# Designing a nanobody against a Nocardioides immunity protein

The target is an immunity protein from a contact-dependent growth inhibition system of Nocardioides. Its site spans helices and loops and mixes acidic side chains with aromatic and aliphatic ones.

Target sequence: MPTLSEFVAGFLHQDWPDDFATVDDVAREYLALEPHKASTLARDVRTLLDGDHSEDDLRRILEGLGSQYWPPGDGITHREYLQGLLRIAETGGPASRE

Starting nanobody, 113 residues: DVQLQASGGGSVQAGGSLRLSCVASQNLLRLFGLGWYRQVPGSQRERVALITRFSTSYAGSVEGRFTISRDNAKNSIYLQMNNLKPEDSAVYYCRARKLQVYWGQGTQVTVSS

Backbone model:
């Protein structure tokens, strides 16, 4: 999962709330800078979602990649976060939300 | 290396308005963490507003009164401050990140009761 690892380690660091308005903006800004990585990010996230993973497995995988984002703080599960991330990656960069 | 130049501060009566400007030495589209912070003597800097390409975020104490905006062609961000209160008095700093965080030199806002 090289693209997901790069995204998480580089952009979801402990200070990410100082740099971005929402967690969804983290992904959108990443893809605005790296639009050619949208398909590989989607592939990596889809591979993770399609695996036989519990919530605790997904938490551990994301934390092991270096994520400092805590989805329950926003009232969502790790799976729900990854599903939203997949949707952002599949719709591509900054202009493609709808 | 990013340089940030803040301006637009001044003195106003409570209920008044001010507009702050911050000009960056680089293209805003290469920067992150664009926003405004403020600091009173003896306190830590506090976040006031952030802006990305897609969204804005505000401290609860200023929401509904302050508006952050950006003009990518002018490499500038702005803070429109309406209905100012004495507790808004502070030095206001613009902020940006590239590899590290960069701060403007600050602009003083003073609100009289």
């Amino acid at each position: 999962m090289p693209t997901l690892s790069e995204f998480v380690a580089g952009f979801l660091h402990q200070d990410w709330p100082d740099d971005f308005a929402t967690v969804d903006d983290v992904a959108r800004e990443y893809l605005a800078l790296e639009p050619h990585k949208a398909s590989t990010l989607a592939r990596d996230v889809r591979t993770l979602l399609d695996g036989d993973h519990s919530e605790d497995d997904l938490r551990r995988i994301l934390e092991g990649l270096g994520s400092q984002y805590w989805p329950p703080g926003d009232g969502i599960t790790h799976r729900e976060y990854l599903q939203g991330l997949l949707r952002i990656a599949e719709t591509g960069g900054p202009a493609s939300r709808e | 290396d990013v340089q940030l130049q803040a301006s637009g501060g001044g003195s106003v009566q409570a209920g008044g308005s001010l507009r702050l400007s911050c000009v960056a030495s680089q293209n805003l589209l290469r920067l992150f963490g664009l926003g405004w912070y403020r600091q009173v003597p003896g306190s830590q800097r506090e976040r006031v507003a952030l802006i990305t390409r897609f969204s804005t975020s505000y401290a609860g104490s200023v929401e509904g009164r302050f508006t952050i905006s950006r003009d990518n062609a002018k490499n500038s961000i702005y803070l429109q401050m309406n209905n100012l209160k004495p507790e808004d008095s502070a030095v206001y700093y613009c902020r940006a990140r590239k590899l590290q965080v960069y701060w403007g030199q600050g602009t003083q806002v003073t609100v009289s009761s």

All structures and outcomes here are computed predictions, and none comes from an experiment. Residues are numbered sequentially along each chain, without an antibody numbering scheme. Each mutant is made from the best design so far, called the reference, and compared with it. Replacements are always in the binder.

## The binding loops

Problem: The starting design has no reliable pose, so its contacts are unknown. Would one expect a mutant combining G33V in CDR1, R53I and F54L in CDR2, and L99Y in CDR3 to bind less well?

Solution: No, better binding is predicted, and it becomes the reference. Binder V33 rests on target D19 and F20, and binder Y99 on target G10 and F11. Binder I53 meets target A32 and L33, binder L54 meets target R28, E29 and A32, and both form backbone hydrogen bonds to E29. Hydrophobic packing probably helps, but no single replacement can take the credit.

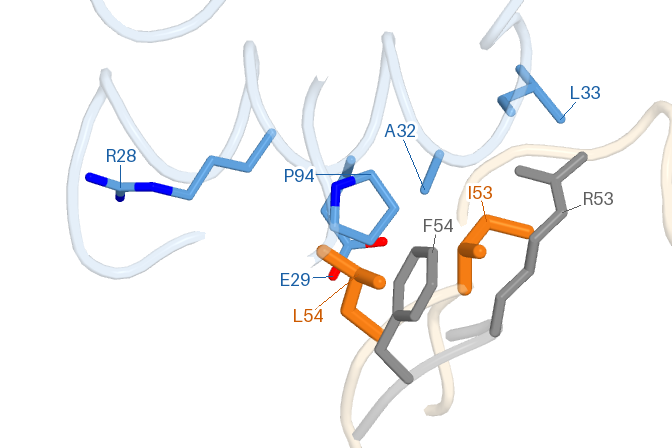
F54L and R53I near target R28, E29, A32 and L33, with the old binder laid onto the new pose, old side chains gray, new ones orange and target residues blue. Dashes in these pictures mark polar contacts in a single prediction; the text counts only contacts that most of the models share.

Problem: Binder I53 touches target A32 and L33, and its backbone bonds to E29. Does I53P undermine what the reference does well?

Solution: Yes, predicted binding is weaker, and no dependable pose remains. Proline lacks an amide hydrogen and restricts the backbone, so it may break that bond or distort CDR2.

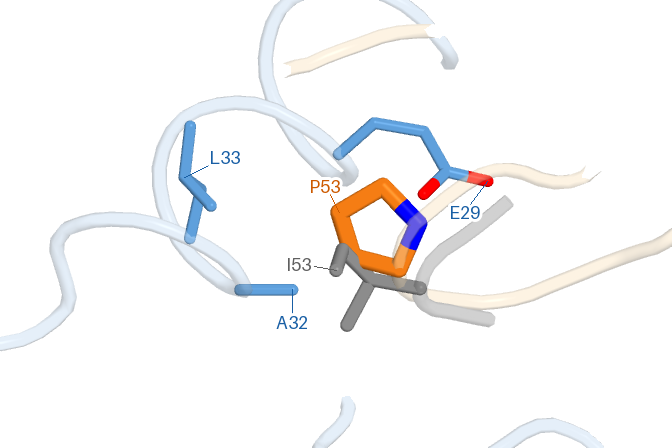
I53P beside target E29, A32 and L33.

Problem: Binder L31, in CDR1, only grazes target L33. How would L31M change engagement with the target?

Solution: It strengthens predicted engagement and is carried forward. Methionine also just grazes target L33, but binder T52 now contacts target F20, suggesting an indirect effect on how the loops sit.

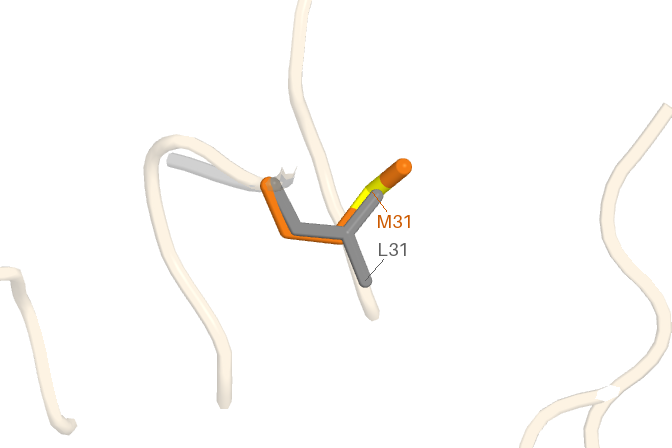
L31M, with no target residue close enough to draw.

Problem: Binder K98, in CDR3, forms a salt bridge with target E34. Would one expect the K98Y mutant to bind less well?

Solution: Yes, it is expected to bind more weakly. Tyrosine lies against target F11 and L33, but this packing apparently cannot repay the lost charge pair.

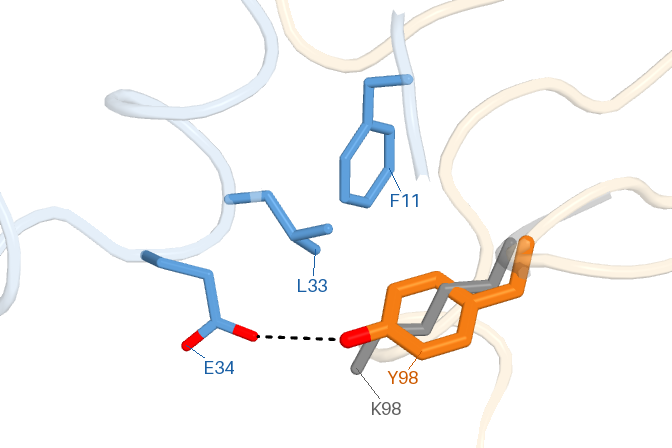
K98Y among target F11, L33 and E34.

## CDR2 and CDR3 against the target's helices

Problem: Binder L54 lies against target R28, E29 and A32, with a backbone hydrogen bond to E29. Does L54R undermine this fit?

Solution: Yes, in the prediction it does. Arginine keeps those contacts and adds a salt bridge to target E29, but brings its positive charge near target R28, while binder I53 loses its backbone bond to E29. Repulsion and the lost bond probably outweigh the gain.

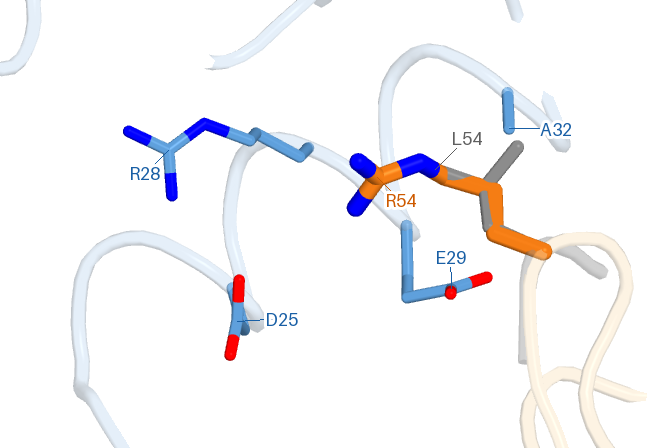
L54R near target D25, R28, E29 and A32.

Problem: Binder L54 covers target R28, E29 and A32, while its neighbor S55 only brushes E29. How would L54I with S55V change engagement?

Solution: The pair greatly weakens predicted engagement and leaves the pose uncertain. Two more beta-branched residues may strain CDR2, though neither replacement can be blamed alone.

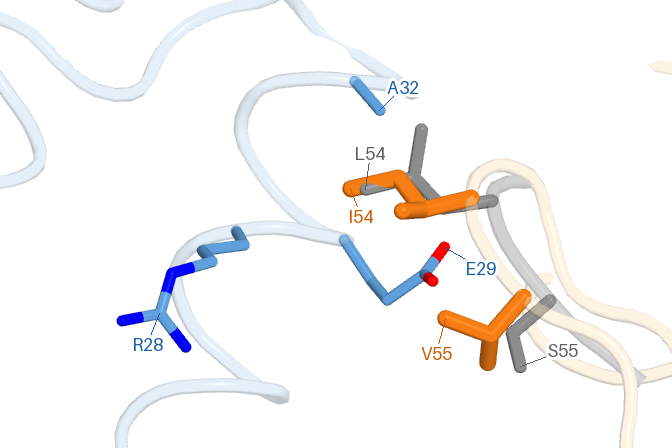
L54I and S55V near target R28, E29 and A32.

Problem: Binder Y99 hydrogen-bonds to target E6 and rests on G10 and F11. Would one expect the Y99W mutant to bind less well?

Solution: Yes, it is predicted to bind less well. Tryptophan retains only the contact with target G10. It lacks tyrosine's hydroxyl, the likely partner for target E6, and its larger ring may fit poorly beside F11.

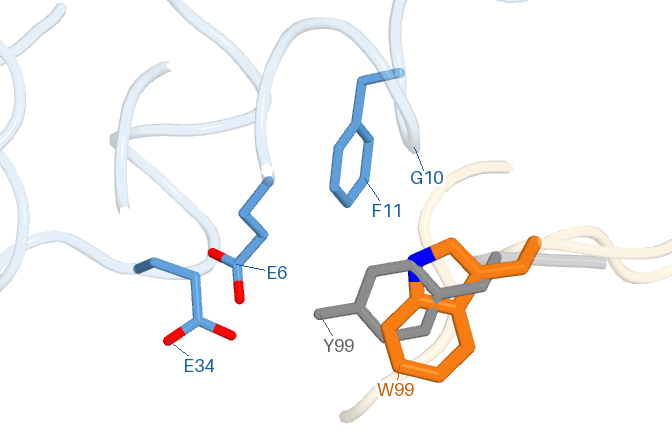
Y99W with target E6, G10, F11 and E34.

Problem: The side chain of binder I53 sits against target A32 and L33. Does I53Y undermine the interface?

Solution: Yes, modelled binding suffers. Tyrosine keeps target A32 and the backbone bond to E29 but loses L33. Binder R47 also loses its hydrogen bond to the backbone of target D18, so the bulky ring may shift the nanobody.

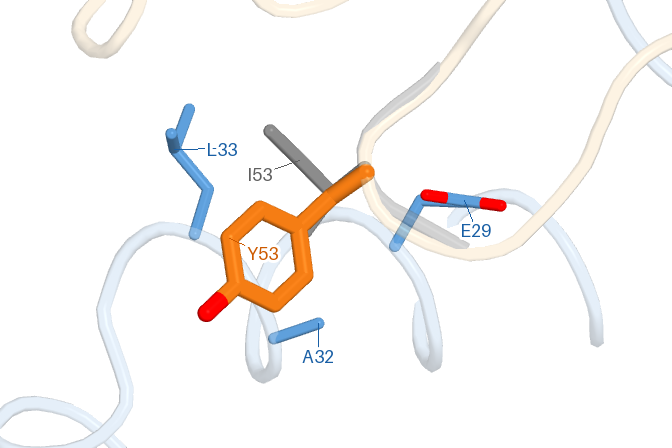
I53Y beside target E29, A32 and L33.

Problem: How would I53V, which trims that same isoleucine against target A32 and L33, change engagement?

Solution: Predicted engagement is about unchanged, and the reference keeps I53. Valine preserves both contacts and the backbone bond to target E29, suggesting that a compact, branched hydrophobic side chain is enough.

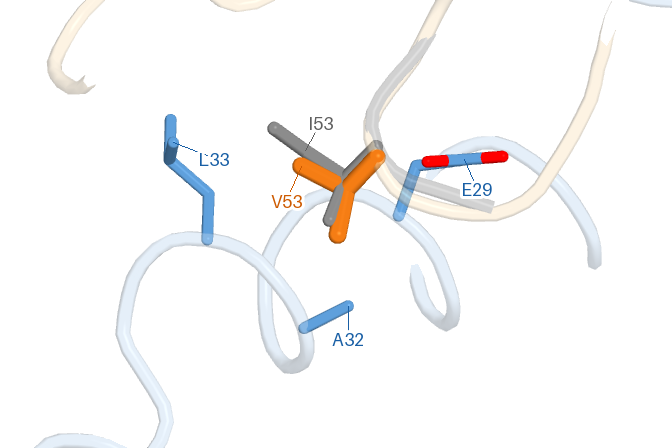
I53V beside target E29, A32 and L33.

Problem: Binder S55 scarcely reaches target E29. Would one expect the S55D mutant to bind less well?

Solution: No, comparable binding is expected, and the reference stands. Aspartate is just as peripheral, which may explain why a negative charge is tolerated near target E29.

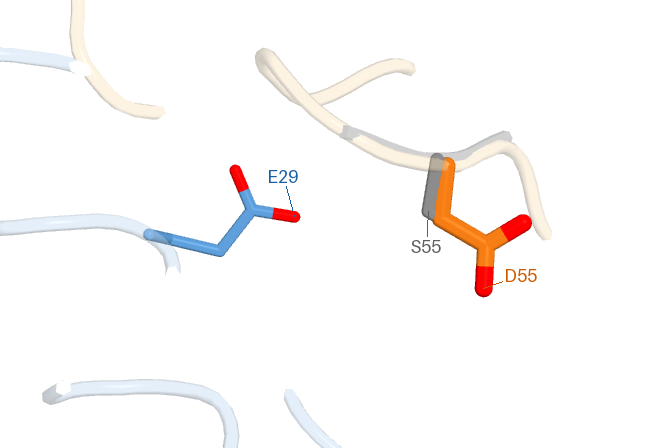
S55D near target E29.

## CDR1 and CDR3 around the target's phenylalanines

Problem: Binder V33 nestles against target D19 and F20. Does V33A undermine what the reference does well?

Solution: Yes, predicted binding falls sharply. Alanine still touches target D19, but both it and binder T52 lose target F20. A new salt bridge from binder R97 to target D19 does not compensate, so valine's two methyl groups appear to supply important packing.

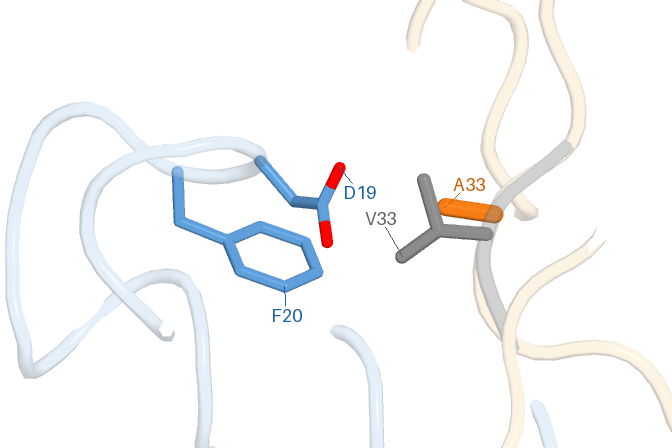
V33A against target D19 and F20.

Problem: Binder L29, in CDR1, makes only glancing contact with target L33. How would L29S change engagement?

Solution: It strengthens computed engagement, and this mutant becomes the reference. Serine has the same glancing contact, so the contacts do not explain the gain.

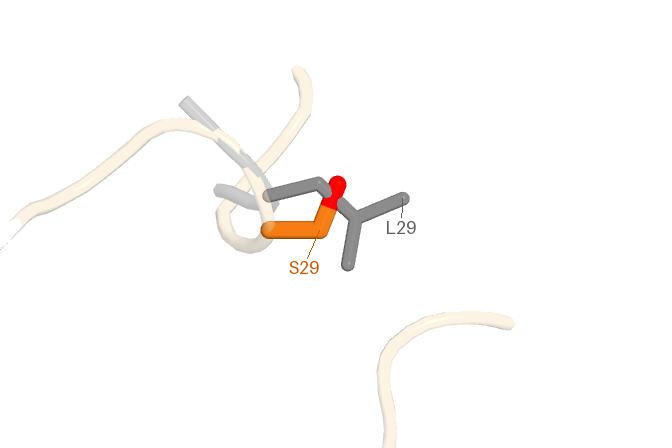
L29S, with no target residue near enough to show.

Problem: In this reference, binder K98 touches target F11 as well as pairing with E34. Would one expect the K98Y mutant to bind less well in this setting?

Solution: Yes, predicted binding is again weaker. Tyrosine contacts target F11 and L33 and now hydrogen-bonds to E34, yet a neutral bond seems a poor substitute for the salt bridge.

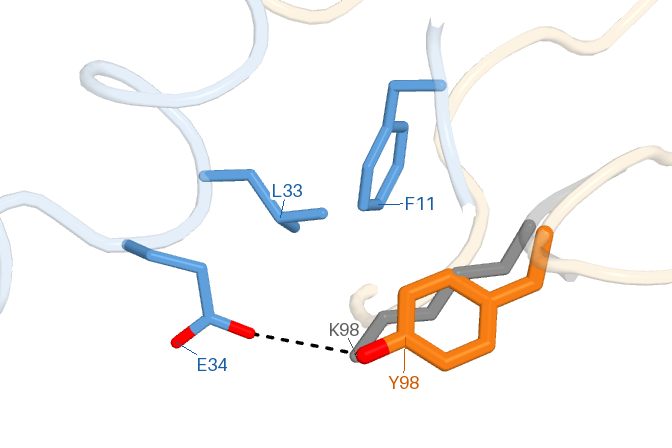
K98Y with target F11, L33 and E34.

Problem: Binder F32, in CDR1, contacts target F11, F20, V26, E29, Y30 and L33, while binder V101, in CDR3, has no lasting target contact. Do F32L and V101D together undermine the reference?

Solution: No, they are predicted to build on it, and both are kept. Leucine retains target F11, F20, E29 and L33 but gives up V26 and Y30. Binder T52 stops packing against target E29, and binder D101 finds no steady partner on the target. Leucine may fit more easily, or aspartate may influence CDR3, but the contacts do not reveal which replacement helps.

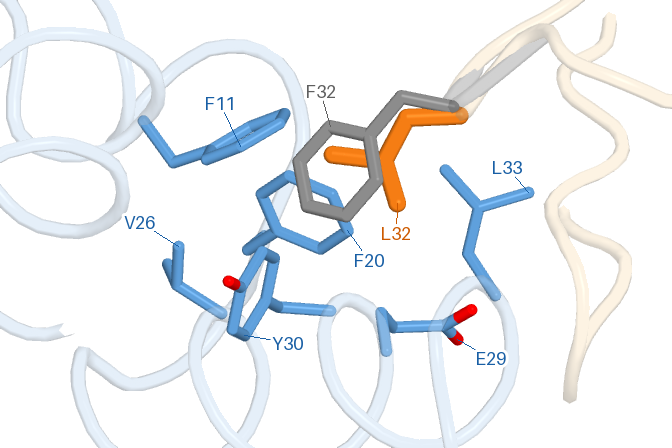
F32L among target F11, F20, V26, E29, Y30 and L33.

## Contacts with target E34 and D19

Problem: Binder K98 now lies along target F11 and L33 and pairs with E34. How would K98S change engagement?

Solution: It weakens modelled engagement. Serine only skims target G10 and F11. Lysine probably serves twice here, with its hydrocarbon stem covering nonpolar surface and its charged tip reaching the acid.

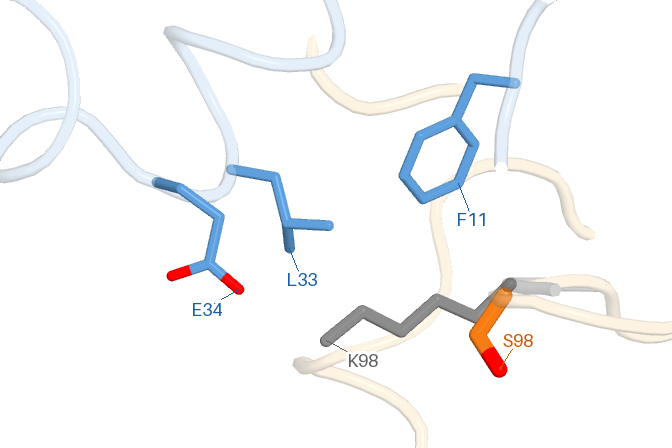
K98S near target F11, L33 and E34.

Problem: Binder L50, in CDR2, leans on target D19, and binder K98 engages target F11, L33 and E34. Would one expect L50T with K98T to bind less well?

Solution: Yes, this mutant is expected to bind much more weakly. Binder T50 has no stable target contact, and T98 loses the salt bridge and merely brushes target G10, F11 and L33. Binder T52 regains packing against target E29. Both threonines are probably too short, although their shares of the loss cannot be separated.

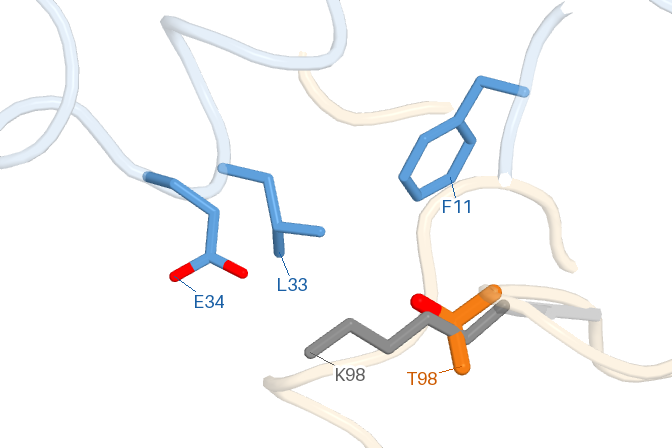
K98T near target F11, L33 and E34.

Problem: Binder R95, in CDR3, forms a salt bridge with target D19. Does R95K undermine the interface?

Solution: Yes, predicted binding is far weaker. Lysine still forms the bridge, so the contacts do not account for the drop. Arginine's longer reach and flat guanidinium group may offer a geometry that lysine cannot match.

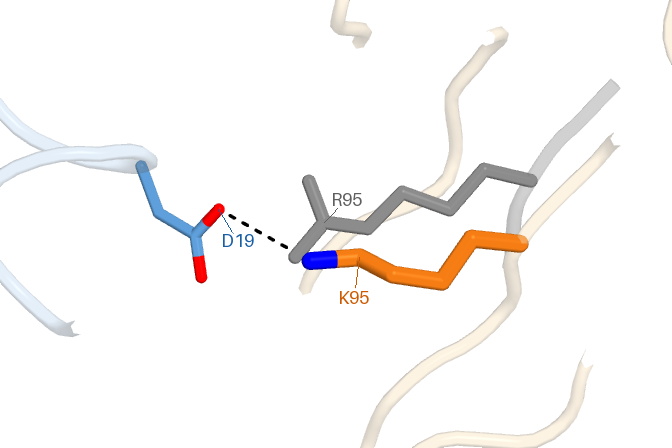
R95K facing target D19.

## The whole interface

The best design carries L29S, L31M, F32L, G33V, R53I, F54L, L99Y and V101D. It is predicted to bind far better than the start, with moderate confidence in its modelled interface.

Final sequence: DVQLQASGGGSVQAGGSLRLSCVASQNLSRMLVLGWYRQVPGSQRERVALITILSTSYAGSVEGRFTISRDNAKNSIYLQMNNLKPEDSAVYYCRARKYQDYWGQGTQVTVSS

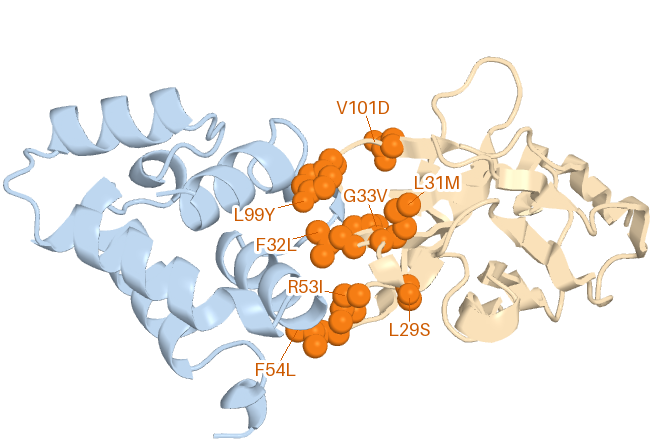
The final complex, with the target pale blue, the binder pale orange and side chains that differ from the start as orange spheres.

The predictions favor a binder that combines aliphatic packing with well-placed positive charges. Binder L32 sits among target F11, F20 and L33, binder V33 covers target D19 and F20, and binder L50 adjoins D19. In CDR2, they favor isoleucine or valine at 53 and leucine at 54, whose backbones join binder T52 in hydrogen bonding to target E29. In CDR3, they favor arginine at 95 for target D19, lysine at 98 for target E34, and tyrosine at 99 for target E6, G10 and F11. Binder R97 also contacts target H13, though no mutant tests it. At the binder's edge, S29 and M31 are favored for less clear reasons, and position 55 tolerates aspartate.

The predictions disfavor proline or tyrosine at binder position 53, arginine at 54, tryptophan at 99 and every uncharged residue tried at 98. The largest predicted losses come from V33A, R95K, L54I with S55V, and L50T with K98T, so even conservative replacements call for caution at this interface.